# Tuning a minibinder against a Bacillota alkaline-shock protein

The starting design, a 78-residue minibinder, sat along an exposed strand of an alkaline-shock protein from Bacillota and covered part of the neighbouring helix.

Target sequence: MKKLLGNNTKGVTAYGDNVLFSIIQLATLEISGVDSLVGKGVKMNIAAGIVNVSVTIKVRADVSCADVAFRVQNNIKRTLETTTDFKAGTIDVNILGVEFKEYKDINTL

Starting binder: GYFDKPDLSEDSNFTVTAEVDGKEQTATYTNKGKIQTLIIEDEDGNVIEELVYTDENYVLDPVLTEDGIEPPIYKLKN

Folding the sequences together gives this model.
């Protein structure tokens, strides 16, 4: 885990890449209706103190896609901007609906 | 209200992808300037449905079903 990104940014927001990923992951997963992140689940692009985020999630059945997406977007923005010196840029939410033939460790014979 | 009111004064977008019987559908929601667009495409990129809505009291919320992605029936514009 990196402790410091650099001294050139204003106030040196010394958040390592892992910290930013964790903030975004937690802000996503705490939203009611989010079942899980898919794969790595979070991509981010940081330039000039702005964090652009793309999250890919699986939601519970029968939830409002817009409600979950808006709440995820708002929570990521709020959490990122209140806990760091970064600003949120675009926050893309990609909902992979339930694969209705998804096989978990359950009897789907 | 029925929902926590979304703030449509800020632009936003999200996508929904569903796979039914090996076929993929993707819904792309965009709110820009309080103009909401929902586009549903098949796996080949053909547009199945395109809706545009401007009443900020309602959201064009795609519905995930066992048969794929459906546009909202009860949230359509007047």
């Amino acid at each position: 885990m990196k402790k410091l990104l650099g001294n050139n940014t204003k106030g040196v927001t010394a958040y390592g890449d892992n910290v930013l990923f964790s903030i975004i992951q937690l802000a996503t997963l705490e939203i009611s209706g989010v079942d899980s992140l898919v794969g790595k689940g979070v991509k981010m692009n940081i330039a000039a103190g702005i964090v652009n985020v793309s999250v890919t999630i699986k939601v519970r059945a029968d939830v409002s896609c817009a409600d979950v997406a808006f709440r995820v977007q708002n929570n990521i923005k709020r959490t990122l901007e209140t806990t760091t010196d970064f600003k949120a840029g675009t926050i893309d939410v990609n909902i992979l609906g339930v694969e209705f033939k998804e096989y978990k460790d359950i009897n789907t014979l | 209200g029925y929902f926590d009111k979304p703030d449509l004064s800020e632009d936003s977008n999200f996508t929904v992808t569903a796979e039914v019987d090996g076929k993929e559908q993707t819904a792309t929601y965009t709110n820009k300037g309080k103009i909401q667009t929902l586009i549903i495409e098949d796996e080949d990129g053909n547009v199945i449905e395109e809706l545009v809505y401007t009443d900020e009291n309602y959201v064009l919320d795609p519905v995930l079903t066992e048969d794929g992605i459906e546009p909202p029936i009860y949230k359509l514009k007047n």

In the binder's first strand, T15 and T17 formed backbone hydrogen bonds with target V93, I95 and G97. Binder F14 lay between the target's strand and helix, while P6, Y29 and V59 gathered around target F70. Binder D61 hydrogen-bonded to the start of that helix, and V20 and E66 reached target F100.

All structures and outcomes here were computed by structure prediction, and none was measured in an assay. Each candidate was compared with the baseline, the best design up to that point. Residues belong to the binder unless identified as the target's.

## The helix tip and the paired strands

The first candidate was V59T/D61W/L64I. V59 had touched target F70, D61 had hydrogen-bonded to target S64 and the backbone of C65 and A66, and L64 had rested on target C65 and G97. The combination was predicted to impair binding severely, and no reliable complex emerged. Aspartate suits the exposed backbone NH groups at the start of a helix, so replacing it with tryptophan may have contributed.

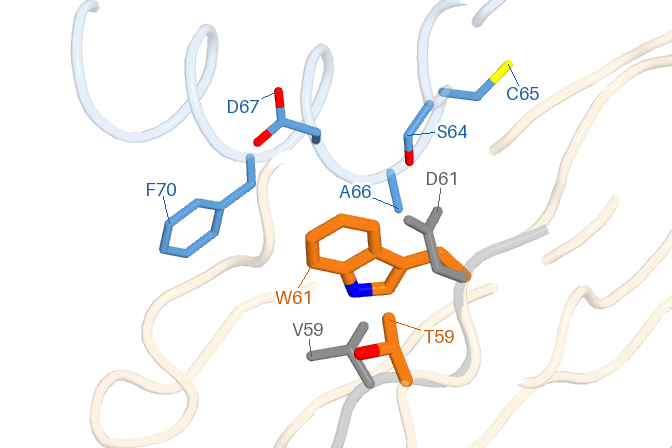
D61W and V59T near target S64, C65, A66, D67 and F70, with old side chains gray, new ones orange and target residues blue. Dashes in these pictures mark polar contacts in a single prediction; the text counts only contacts that most of the models share.

In T17K/Q25Y, the threonine had paired with target I95 and G97 and leaned on L96, while Q25 had no stable contact. These replacements were expected to reduce affinity. The binder shifted, and both K17 and L64 lost target G97. Threonine favors strands more than lysine does, which may have helped hold the pairing.

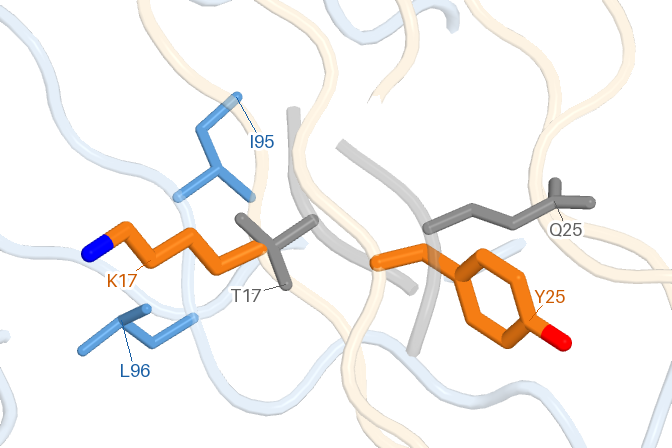
T17K and Q25Y with target I95 and L96.

T15N/E19D/T65H changed a threonine bonded to target V93, N94 and I95, plus two residues that grazed target F100. Weaker binding was predicted. N15 kept the same hydrogen bonds, D19 lost contact, H65 brushed target V98, and D4 gained a salt bridge to target R71. These contacts did not explain the decline.

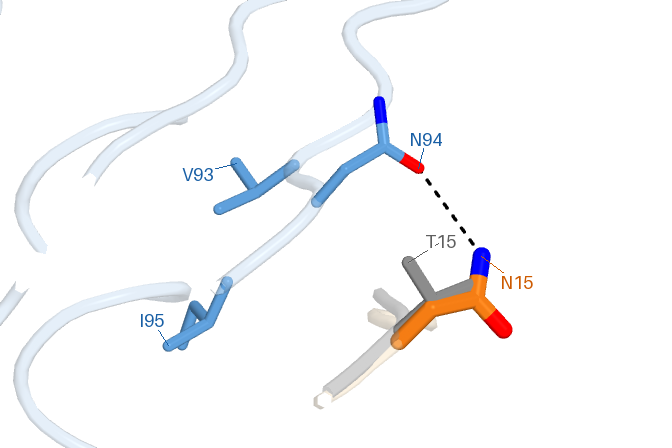
T15N beside target V93, N94 and I95.

Next came A18L/E19K/V52T, where only E19 had reached the target, lightly touching F100. This candidate was expected to enhance affinity and became the baseline. L18 now brushed target G97 and V98, while K19 and T52 made no lasting contact. Extra hydrophobic surface may have helped, as might removing a negative charge near target E99.

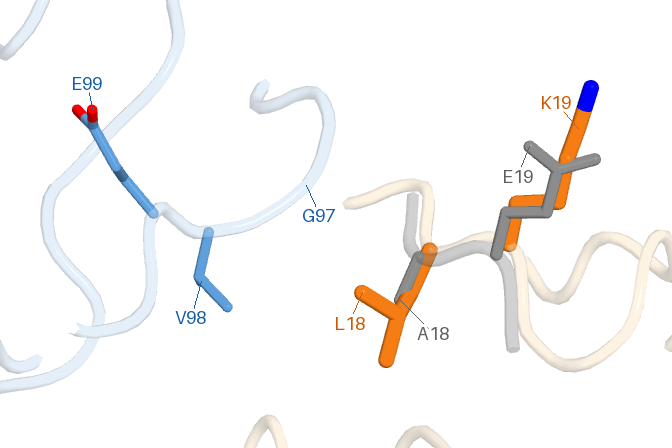
A18L and E19K with target G97, V98 and E99.

## The helix face around target F70

F14D/Y29H replaced two aromatics: F14 had nestled among target C65, A66, A69, F70 and V93, and Y29 had met F70. Predicted binding fell sharply, with no dependable placement of the binder. A charged aspartate in that nonpolar hollow would probably be costly, though the replacements were not separated.

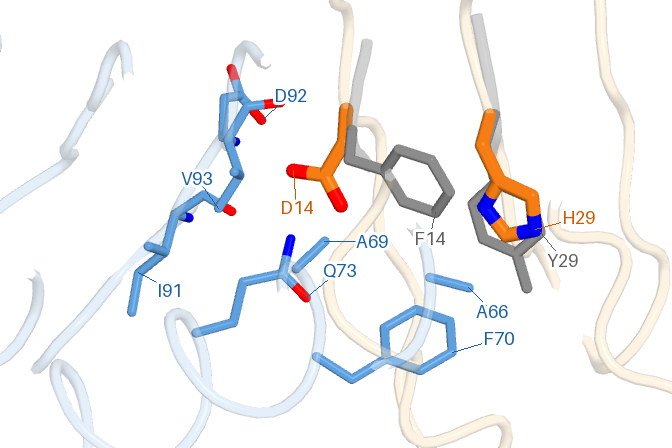
F14D and Y29H, overlaid on the earlier pose, near target A69, F70 and V93.

Before N13G/Y29I/V59W, N13 had hydrogen-bonded to target Q73 and D92, and Y29 and V59 had both touched target F70. The set was predicted to impair binding. In a shifted pose, G13 added backbone pairing with target V93, and P6 and L8 found new contacts on the helix. However, I29 and W59 both left target F70, a loss that may have outweighed the gains.

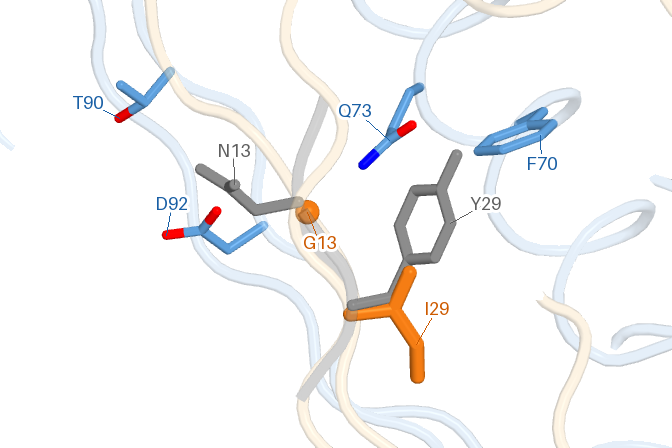
N13G and Y29I with target F70, Q73, T90 and D92.

Y53T/P72K altered two strand residues with no regular target contact. It was predicted to improve binding and was carried forward. Neither new side chain engaged the target, but F3 settled onto target A66 and F70. The effect was presumably indirect, perhaps through a more regular sheet without the proline.

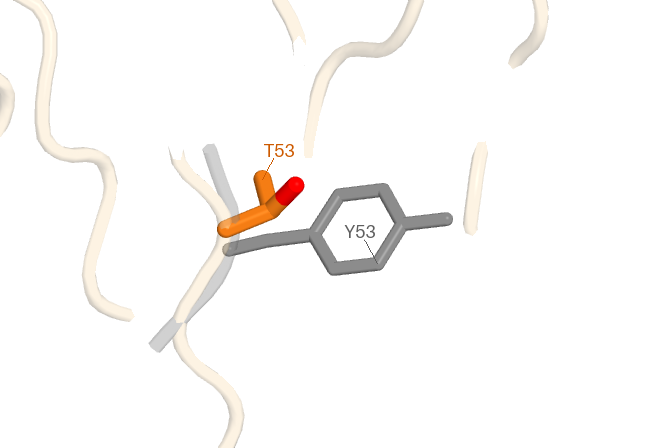
Y53T, with no target residue close enough to draw.

F14W/T15Y/D61V changed the phenylalanine in the hollow, the threonine bonded to target N94, and the aspartate at the helix tip. A large reduction in affinity was expected. W14 kept the same neighbours, but Y15 and V61 lost their side-chain hydrogen bonds. The binder moved, gaining contacts at target V98 while T17 came unpaired from target G97. Added bulk and lost polar anchors were both plausible causes.

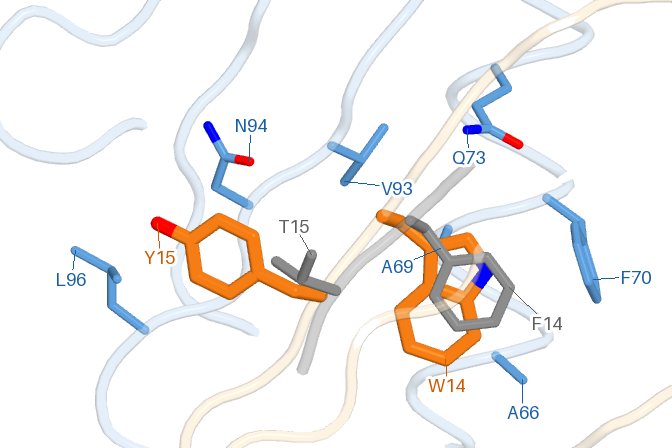
F14W and T15Y near target A69, F70, V93 and N94.

In D4Q/Y29P, D4 had formed a salt bridge with target R71 and Y29 had lain against target F70. The pair was expected to reduce affinity. Q4 only skimmed target F70 and N74, and neither P29 nor V59 held F70, although L8 and S12 gained contacts elsewhere. As with Y29I, the cover over that ring had thinned, and proline may also have disturbed the strand.

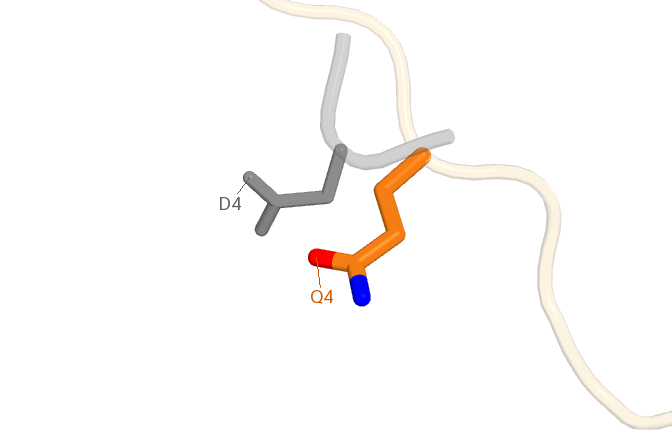
D4Q, with the old binder overlaid on the new pose and no target residue close enough to draw.

F3E/S12R/E66D involved F3, which had spread over target S64, A66, D67 and F70, S12, bonded to target Q73, and E66, which touched target F100. Predicted binding was essentially unchanged, so the baseline stayed. E3 and D66 gave up nearly all contact, while R12 lay on target F70 and hydrogen-bonded to Q73 and N74. Its gains may have offset their losses.

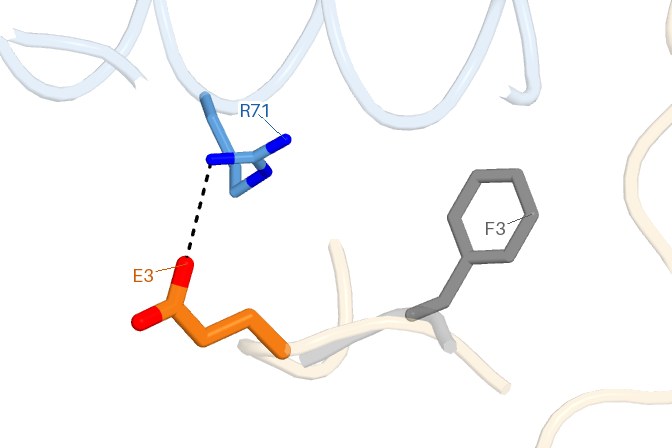
F3E near target R71, with the old binder overlaid on the new pose.

F14D/V16M/L64Y changed three residues touching target C65, with F14 also filling the hollow and V16 meeting target I95. The replacements were predicted to impair binding drastically, leaving no trustworthy pose. This echoed the earlier F14D candidate, although larger side chains at 16 and 64 could also have crowded the site.

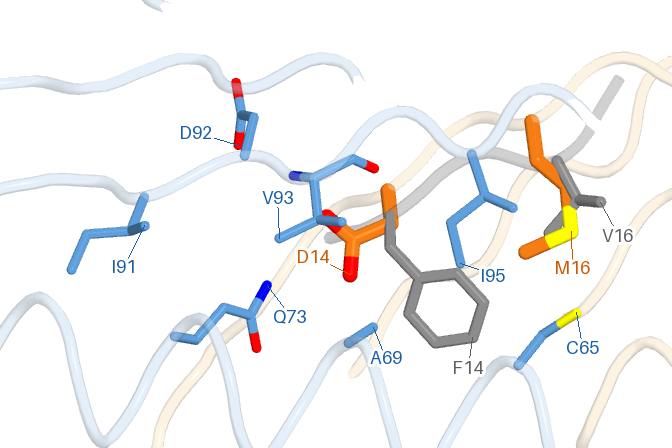
F14D and V16M, overlaid on the earlier pose, near target C65, A69, V93 and I95.

Of the residues changed in P6K/I48L/K75E, only P6 had a steady contact, with target F70. Improved binding was predicted, and this became the baseline. None of the new side chains held the target, but D7 moved against target F70 and the salt bridge between D4 and target R71 disappeared. The binder's short helix may have settled more favorably, but the contacts gave no clear explanation.

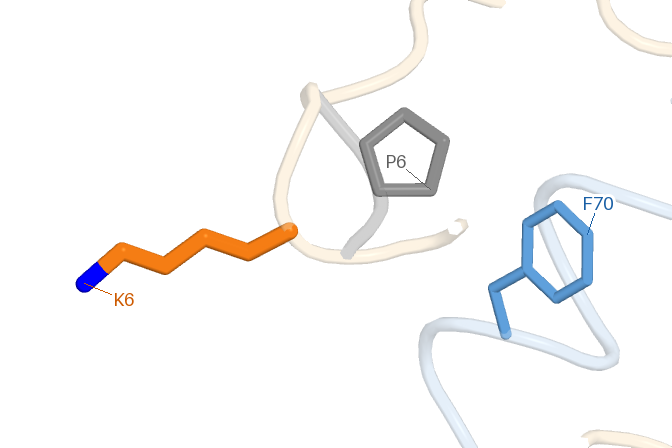
P6K beside target F70.

F3M/N13K/V59F replaced F3, lying on target A66, D67 and F70, N13, whose backbone bonded to target Q73, and V59, another F70 partner. Affinity was expected to drop. M3 kept only target F70, K13 added target D92 and V93, and F59 reached target A66 as well as F70. Meanwhile F14 lost target C65, and D61 lost its bonds to target S64 and A66. The larger residue at 59 may have pushed the binder off the helix tip.

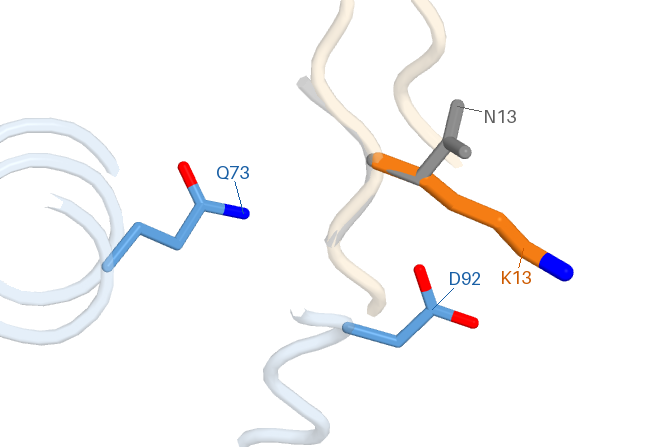
N13K with target Q73 and D92.

## The F100 patch and the rim

In N13S/L64K/E66Q, N13 had bonded to target Q73, L64 had bridged target C65 and F100, and E66 had touched F100. This candidate was predicted to impair binding. S13 and S9 gained hydrogen bonds and Q66 kept its contact, but K64 lost target F100. Links from D7, E10 and S12 to target F70, K77 and Q73, respectively, also vanished. Lysine probably suited the nonpolar patch less well than leucine.

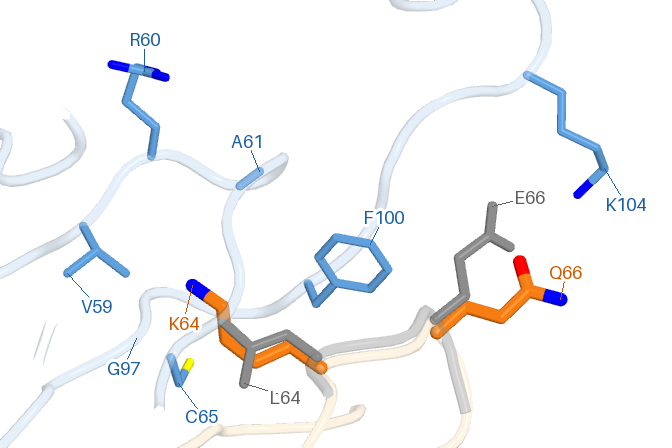
L64K and E66Q near target C65, G97, F100 and K104.

Y29I/V59I/D61Y changed two partners of target F70 and the aspartate bonded to the helix tip. It was expected to reduce affinity greatly, and the binder could not be placed with confidence. Like tryptophan and valine, tyrosine lacks the carboxylate that apparently anchored position 61.

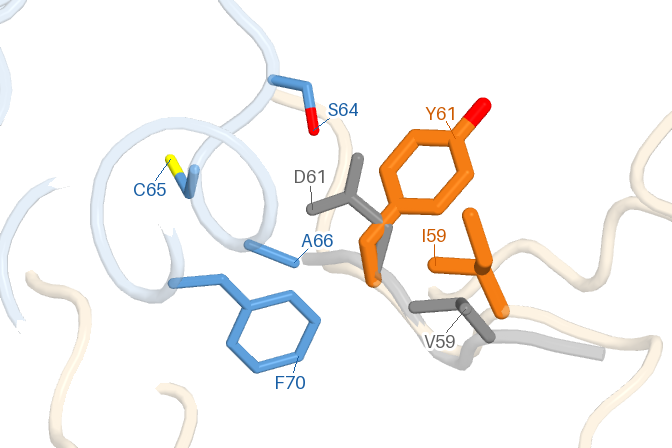
D61Y and V59I, overlaid on the earlier pose, near target S64, C65, A66 and F70.

Before D21E/T65V/E66Q, D21 had formed a salt bridge with target K101, T65 had grazed target F100, and E66 had rested on it. The prediction was for weaker binding. Q66 stayed in place and V65 lost contact, while E21 merely brushed target E99. E10 also lost target K77. Losing both salt bridges was a likely cause, and it suggested that side-chain length mattered at 21 as well as charge.

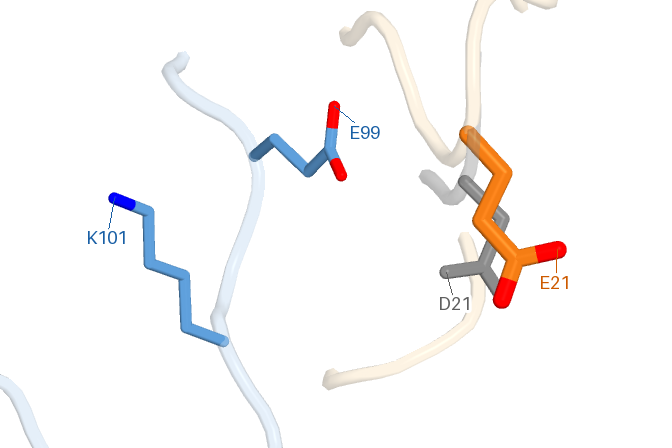
D21E with target E99 and K101.

D7E/L18A/L64N changed D7, against target F70, L18, on target G97 and F100, and L64, on target C65 and F100. A steep loss of affinity was expected. E7 paired with target R71 but approached the like-charged D67, and E10 lost its salt bridge. A18 scarcely reached the target, and N64 traded target C65 for a hydrogen bond to the V98 backbone. Removing both leucines probably left the F100 patch poorly covered.

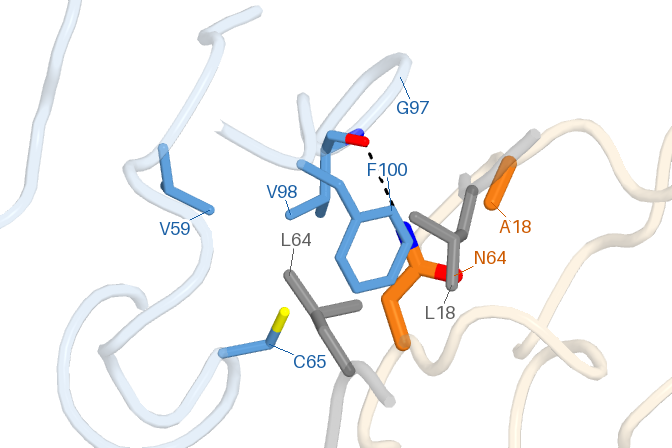
L64N and L18A near target C65, G97, V98 and F100.

In E10I/E41K/E56P, only E10 had engaged the target, through its salt bridge to K77. The replacements were predicted to impair binding. I10 just reached target N74, and the other two remained out of contact. The missing charge pair was the most direct explanation, though effects on the fold could not be excluded.

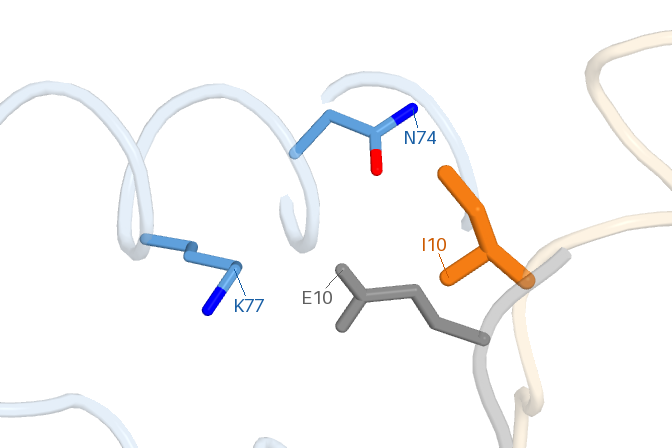
E10I with target N74 and K77.

F3T/K19N/G22M replaced F3, on target A66, D67 and F70, K19, against target E99, and G22, which grazed E99. Predicted affinity fell by a wide margin. T3 kept target F70 and hydrogen-bonded to D67, and P62 gained target C65. However, N19 and M22 largely withdrew, D7 left target F70, and E10 lost target K77. Since an F3E candidate had been tolerated, the lost lysine or loop glycine may have mattered more than the ring.

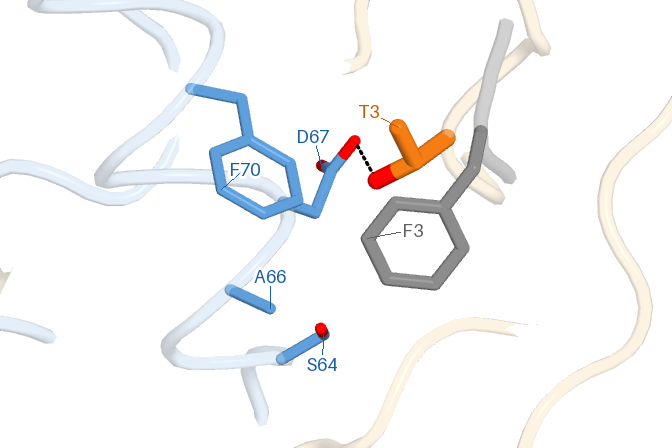
F3T near target S64, A66, D67 and F70.

## The whole interface

The best design carried A18L/E19K/V52T, Y53T/P72K and P6K/I48L/K75E. It had a confidently modelled interface and was predicted to bind far better than the start.

Final binder: GYFDKKDLSEDSNFTVTLKVDGKEQTATYTNKGKIQTLIIEDEDGNVLEELTTTDENYVLDPVLTEDGIEPKIYELKN

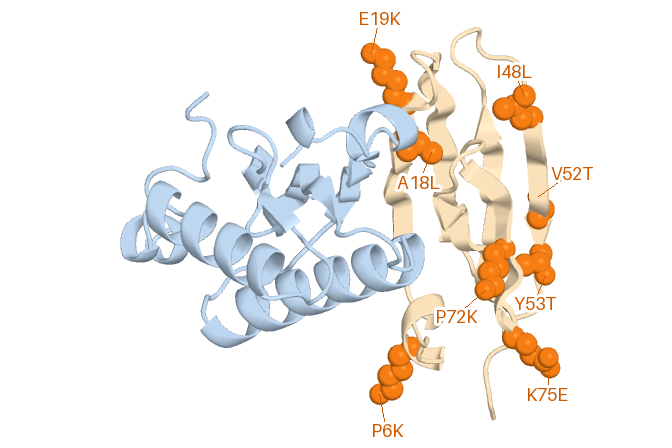
The final complex, with the target pale blue, the binder pale orange and side chains that differ from the start as orange spheres.

The predictions favored a binder strand paired with target V93, I95 and G97, with threonines at 15 and 17 and valine at 16. They favored phenylalanine at 14 in the hollow, tyrosine at 29 and a small valine at 59 against target F70, and aspartate at 61 on the helix tip. Leucines at 18 and 64 covered target F100. Around the rim, E10 and D21 paired with target K77 and K101, and K19 lay against target E99.

Candidates fared poorly when they put charge at 14, removed the carboxylate at 61, enlarged 59, made 64 polar or broke the K77 salt bridge. Extra hydrogen bonds did not rescue them. Because replacements always came in groups, these preferences remain inferences, and the predicted gains came largely from sets that left the central contacts intact.